Interviewer: A tryptophan on a strand, beside a helix, marks this site on acylphosphatase from Synechococcaceae. We start with an 80-residue minibinder.

Target: MEHGNDPRQLDPSPLGWLPDDPLTTQPRRKTLQGGRELRTNEPRTGEIIERWRLVVEGSVQGVGYREACRGRARELSLSGWVRNTTTGAVQIEAEGRIGSLSDLRIWCEHGPSSARVTQVTSHQIPLTGDDWFEIRR

Starting binder: QHFSFGALASMSPEEKRELLELVRNEDDVMRIFMKAYKYLRRRGMEEEVRELEEFRREMKKEGVSGEEFYRELEEVLSAQ

Co-folded model of the target and the binder:
Amino acid sequence: MEHGNDPRQLDPSPLGWLPDDPLTTQPRRKTLQGGRELRTNEPRTGEIIERWRLVVEGSVQGVGYREACRGRARELSLSGWVRNTTTGAVQIEAEGRIGSLSDLRIWCEHGPSSARVTQVTSHQIPLTGDDWFEIRR
Amino acid sequence: QHFSFGALASMSPEEKRELLELVRNEDDVMRIFMKAYKYLRRRGMEEEVRELEEFRREMKKEGVSGEEFYRELEEVLSAQ
């Protein structure tokens, strides 16, 4: 979508993202076909489901990162989990549509306002079929 | 399996050059995809984003390296 907004102004707190901004997914996708039967490796037409592991490094623990991440992941209709690691990082596994996963990763580059993110890495992993997004220990 | 990448191919020469420069020296498919995704999303190029997602899906089926992913993307952007 390209209208009067200038994408080049989308810096760390993209409040200027458009109302239909893909990074701000509507939460009304909870109407599930077959109760998350999409966990097979066989994608349905128009739906590509993957699972990604993300590792977020920086000053990211003790700043509300996990809670903010859960909120964002749920807005994007992703399942999975987020946890702190013993090395000071935040580790995430998220499962859902590629666009939502990509949008979550972009959000992870900033996190909540108290976070100072220095690096985000991600890679695809096998599906596990979580039903919801939760904080884990 | 017929896949059309018409929106990507129809990007302006300047946009194509900018996108390819962002990803030229990447050797990892995820990094290439995310840089391209971010470029297109920032510019509100929704159809191109959808095509990039499909392109990645097709390249994943083939198990391509980052170098192959880059070359195939360059080829799509050069199509008429």

Designer: That tryptophan is the target's W52. Every structure and binding outcome here is computed, not measured. Each step edits the reference, the best design so far.

Interviewer: First, R to E at position 41 and R to K at position 56, on the binder's third and fourth helices. These arginines form salt bridges with target D103 and E50, respectively. What is the expected outcome?

Designer: Probably greatly diminished binding, with no reliable pose. Glutamate may repel D103, though the lysine could contribute too.

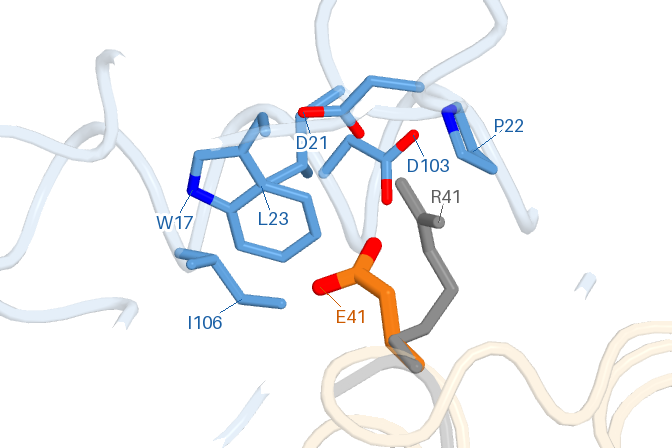
R to E at position 41, overlaid on the reference pose near target D103 and I106, with the old side chain gray, the new orange and target residues blue. Dashes in these pictures mark polar contacts in a single prediction; the discussion ignores those that don't recur across predictions.

Interviewer: Next, F to W at position 33 and M to H at position 34. F33 touches target I98; M34 nestles against target W52, S102, R105 and I106. Is this deleterious?

Designer: Yes, severely, in the prediction. No convincing complex emerges. Both rings may fit poorly, and histidine adds polarity to a largely greasy patch.

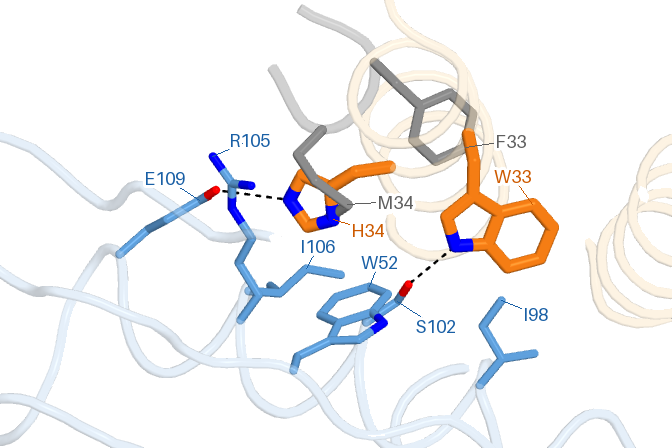
F to W at position 33 and M to H at position 34, near target W52, I98 and I106.

Interviewer: Try Y to E at position 37, R to E at position 56 and R to M at position 57. Y37 hydrogen-bonds to target D103 and the G99 backbone, R56 pairs with target E50, and R57 touches target I48. Your best estimate?

Designer: Binding weakens sharply, by this estimate, and placement is uncertain. Both new glutamates would face acids, suggesting repulsion.

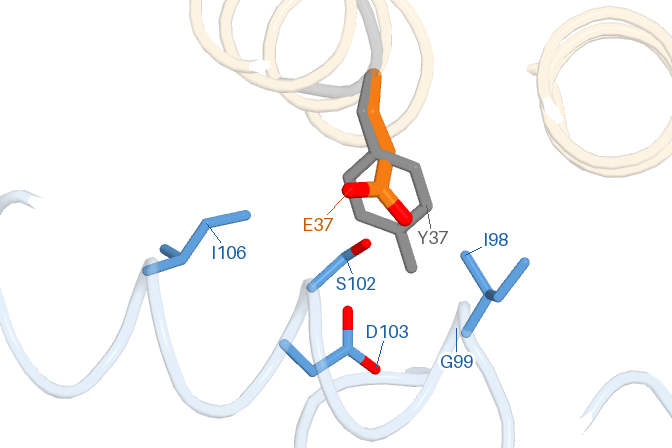
Y to E at position 37, overlaid on the reference pose near target G99 and D103.

Interviewer: Take R to A at position 41, R to F at position 42 and R to Q at position 43. Only R41 has a steady partner, target D103. Is the binder stickier?

Designer: No, predicted to be far less sticky, without a dependable pose. The lost salt bridge is the likeliest suspect.

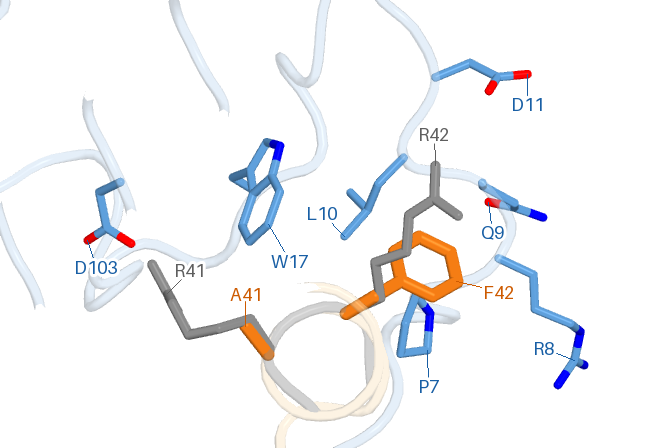
R to A at position 41 and R to F at position 42, overlaid on the reference pose near target L10, W17 and D103.

Interviewer: With just R to Y at position 56, replacing the bridge to target E50, would it hold more firmly?

Designer: Yes, more firmly in the model, so this becomes the reference. The pose shifts, and Y56 both hydrogen-bonds to E50 and lies against it. The ring plausibly adds packing while keeping a polar link.

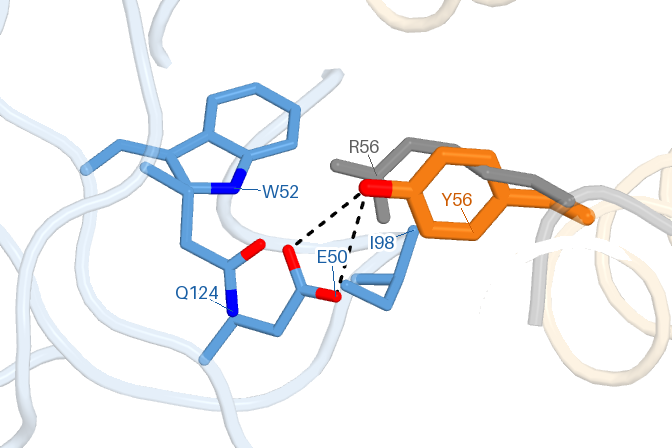
R to Y at position 56, near target E50, W52 and I98.

Interviewer: Now M to V at position 30, Y to F at position 37 and R to L at position 57. M30 touches target W52 and H123, Y37 bonds to target G99 and D103, and R57 meets target I48. Verdict?

Designer: Predicted to be very detrimental, with no trustworthy pose. Phenylalanine lacks the hydrogen-bonding hydroxyl and valine has less reach, but their effects cannot be separated.

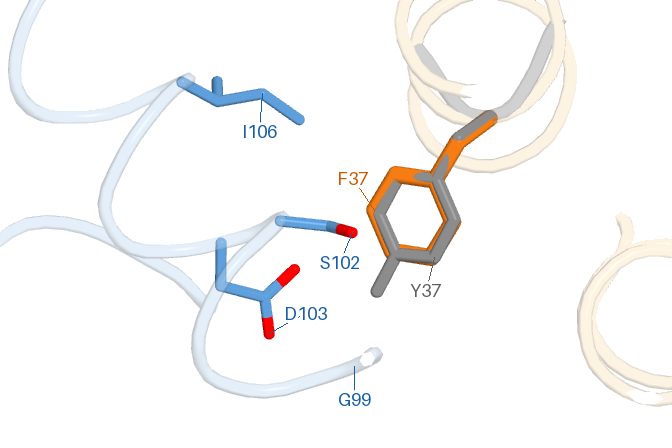
Y to F at position 37, overlaid on the reference pose near target G99 and D103.

Interviewer: What do you expect from M to D at position 34, where methionine touches target W52, S102, R105 and I106?

Designer: Probably diminished binding. The pose moves, D34 forms a salt bridge with target R105, and binder E53 gains one with target R97. These apparently cannot replace methionine's broad packing.

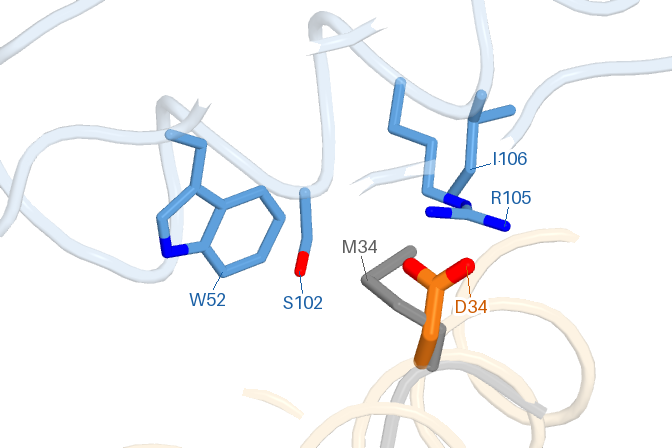
M to D at position 34, near target W52, R105 and I106.

Interviewer: Is Y to L at position 37 deleterious? Besides its hydrogen bonds, that tyrosine rests on target G99, S102 and I106.

Designer: Yes, strongly, by prediction, and the binder has no clear placement. This lone edit suggests that hydrophobicity is insufficient here without tyrosine's ring and hydroxyl.

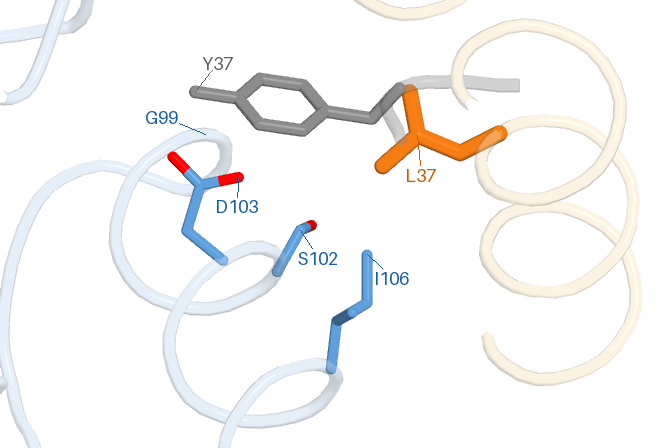
Y to L at position 37, near target G99, S102, D103 and I106.

Interviewer: Consider R to W at position 41, E to R at position 53 and K to R at position 60. R41 contacts target D103 and L18, E53 grazes target G99, and K60 hydrogen-bonds to target Q124. Stronger, weaker or unchanged?

Designer: Much weaker, by this estimate, with no credible pose. Tryptophan cannot keep the D103 salt bridge, which may be part of it.

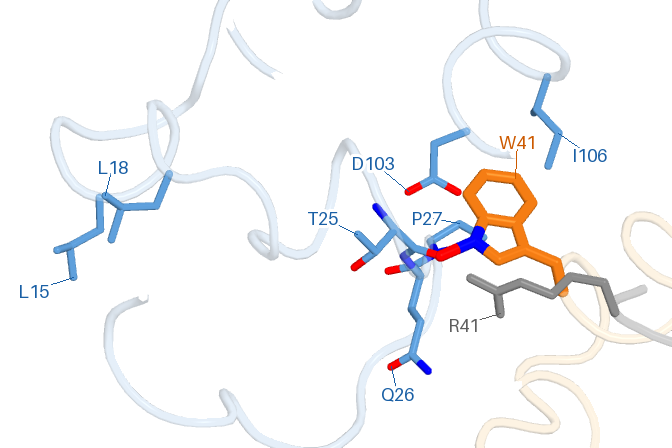
R to W at position 41, near target L18, D103 and I106.

Interviewer: Then M to N at position 30, Y to N at position 37 and R to F at position 57. The old residues meet the target around W52, D103 and I48, respectively. Any stickier?

Designer: No, far less sticky in the model, which cannot place it reliably. The short, polar asparagines probably sacrifice packing.

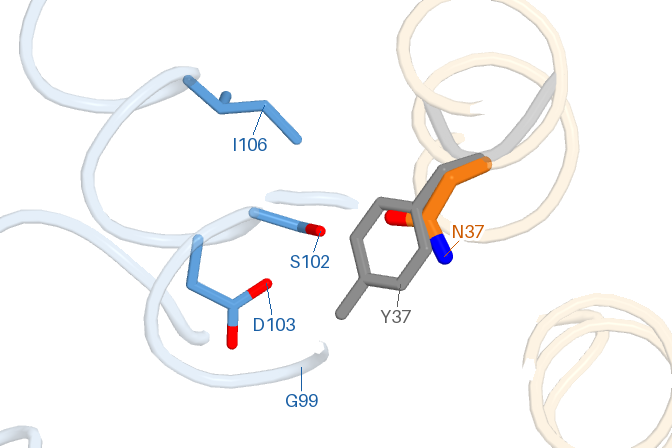
Y to N at position 37, overlaid on the reference pose near target G99 and D103.

Interviewer: Suppose M to R at position 34, Y to L at position 37 and S to A at position 78. M34 and Y37 share target S102 and I106; S78 has no steady contact. A firmer hold?

Designer: No, a much looser predicted hold, and an unresolved pose. L37 alone already does that, so we learn little about the others.

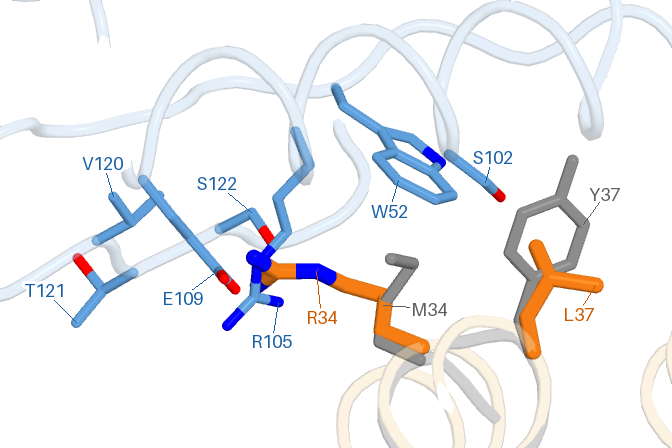
M to R at position 34 and Y to L at position 37, overlaid on the reference pose near target W52, S102 and R105.

Interviewer: Verdict on F to Q at position 33 and R to N at position 57, which touch target I98 and I48, respectively?

Designer: Detrimental, as modelled. In a shifted pose, N57 still reaches I48, but Q33 has no lasting contact. Losing the ring's packing may explain it.

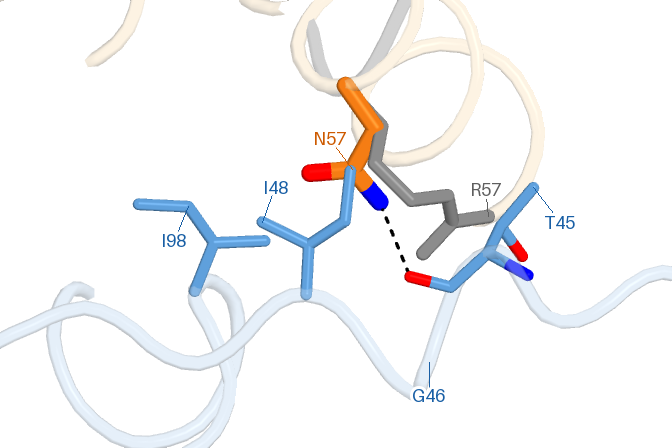
R to N at position 57, with the old binder overlaid on the new pose, near target T45 and I48.

Interviewer: What should follow from F to H at position 33, M to Q at position 34 and K to R at position 60? The originals touch target I98, the W52 patch and Q124, respectively.

Designer: Probably much diminished binding, with no settled pose. Making two hydrophobic contacts polar is a plausible cause.

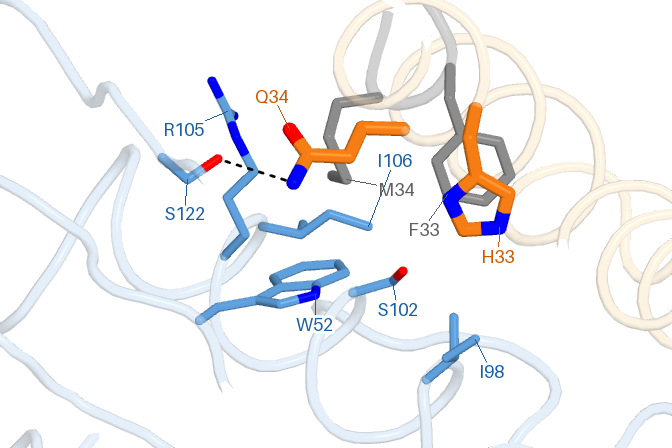
F to H at position 33 and M to Q at position 34, near target W52, I98 and I106.

Interviewer: Are R to V at position 42 and E to R at position 47 deleterious? Neither original steadily touches the target.

Designer: No, the pair is predicted to be advantageous and enters the reference. Neither new residue makes steady contact either, but the pose shifts and binder K60 gains a salt bridge with target E50. Any benefit seems indirect.

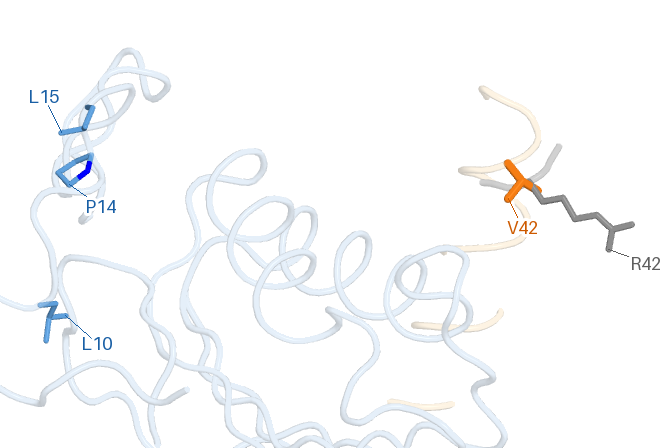
R to V at position 42, near target L10, P14 and L15.

Interviewer: Estimate Y to W at position 56, M to V at position 59 and K to L at position 60. Y56 touches target I48, E50 and I98, M59 has no steady partner, and K60 bonds to target E50 and Q124.

Designer: Predicted binding weakens greatly. The pose shifts; W56 keeps E50 and I98, but L60 only brushes its partners, and binder M30 loses target Q124. I suspect lysine's missing polar bonds, though nothing isolates them.

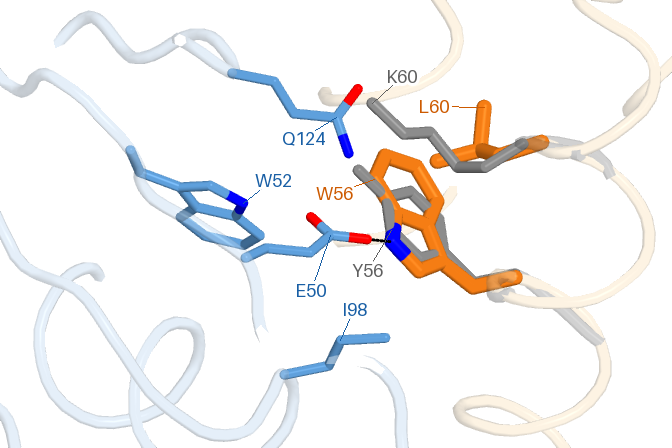
Y to W at position 56 and K to L at position 60, with the old binder overlaid on the new pose, near target E50 and Q124.

Interviewer: Do F to Y at position 3, V to E at position 42 and R to Y at position 57 make it stickier? Only R57 has a steady contact, target I48.

Designer: Yes, stickier by prediction, and all three carry forward. The pose adjusts, with Y57 against I48 and the other two still lacking steady contacts. A ring may suit isoleucine, but the credit cannot be assigned.

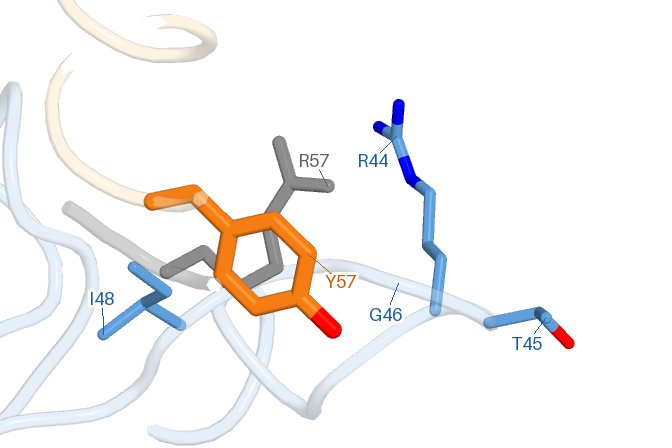
R to Y at position 57, near target T45 and I48.

Interviewer: With F to Y at position 33, E to I at position 53 and M to E at position 59, would it hold more firmly? F33 and E53 touch target I98; M59 has no steady partner.

Designer: Yes, more firmly as computed, so these are kept. In a different pose, Y33 hydrogen-bonds to target S102, I53 rests on I98, and E59 makes no steady contact. The new bond and greasier packing could both help.

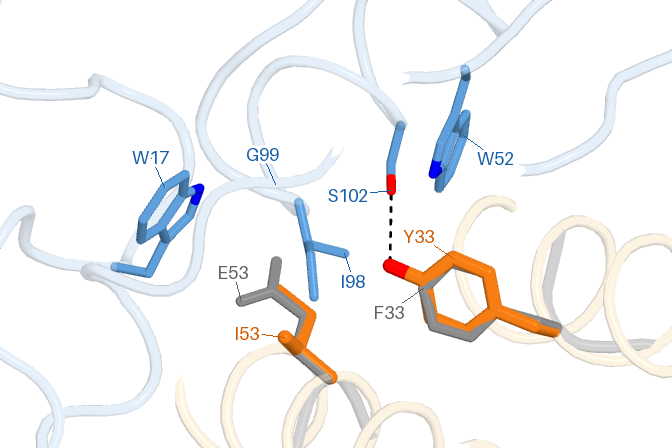
F to Y at position 33 and E to I at position 53, with the old binder overlaid on the new pose, near target I98 and S102.

Interviewer: Which design is best overall?

Designer: That last one, predicted to bind far better than the start, with a confidently modelled interface.

Final binder: QHYSFGALASMSPEEKRELLELVRNEDDVMRIYMKAYKYLRERGMEREVRELIEFYYEEKKEGVSGEEFYRELEEVLSAQ

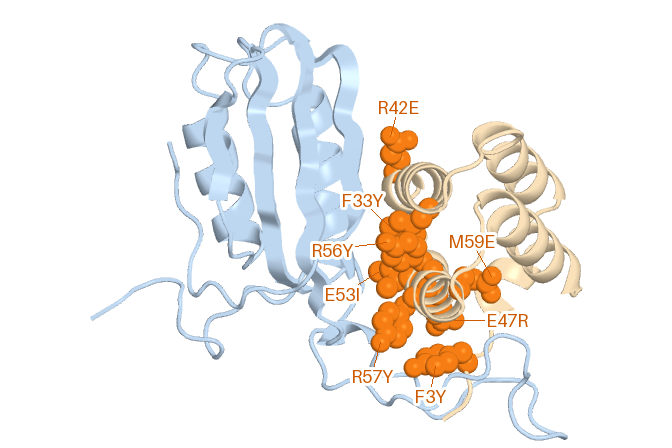
The final complex, with the target pale blue, the binder pale orange and side chains differing from the start as orange spheres.

Interviewer: What does this target want from a binder?

Designer: On the third helix, the predictions favor methionines at 30 and 34 against target W52, tyrosine at 37 bonding to target G99 and D103, and tyrosine at 33 reaching target S102. Binder K38 and R41 supply positive charges for target E109 and D103.

On the fourth helix, they favor isoleucine at 53 and tyrosines at 56 and 57, together covering target I48, W52 and I98, with lysine at 60 for target E50 and Q124.

They argue against leucine at 37 and aspartate at 34. Less certainly, since those edits come in groups, they disfavor other replacements at 34 and 37, losing R41 or K60, and placing acids opposite target D103 or E50.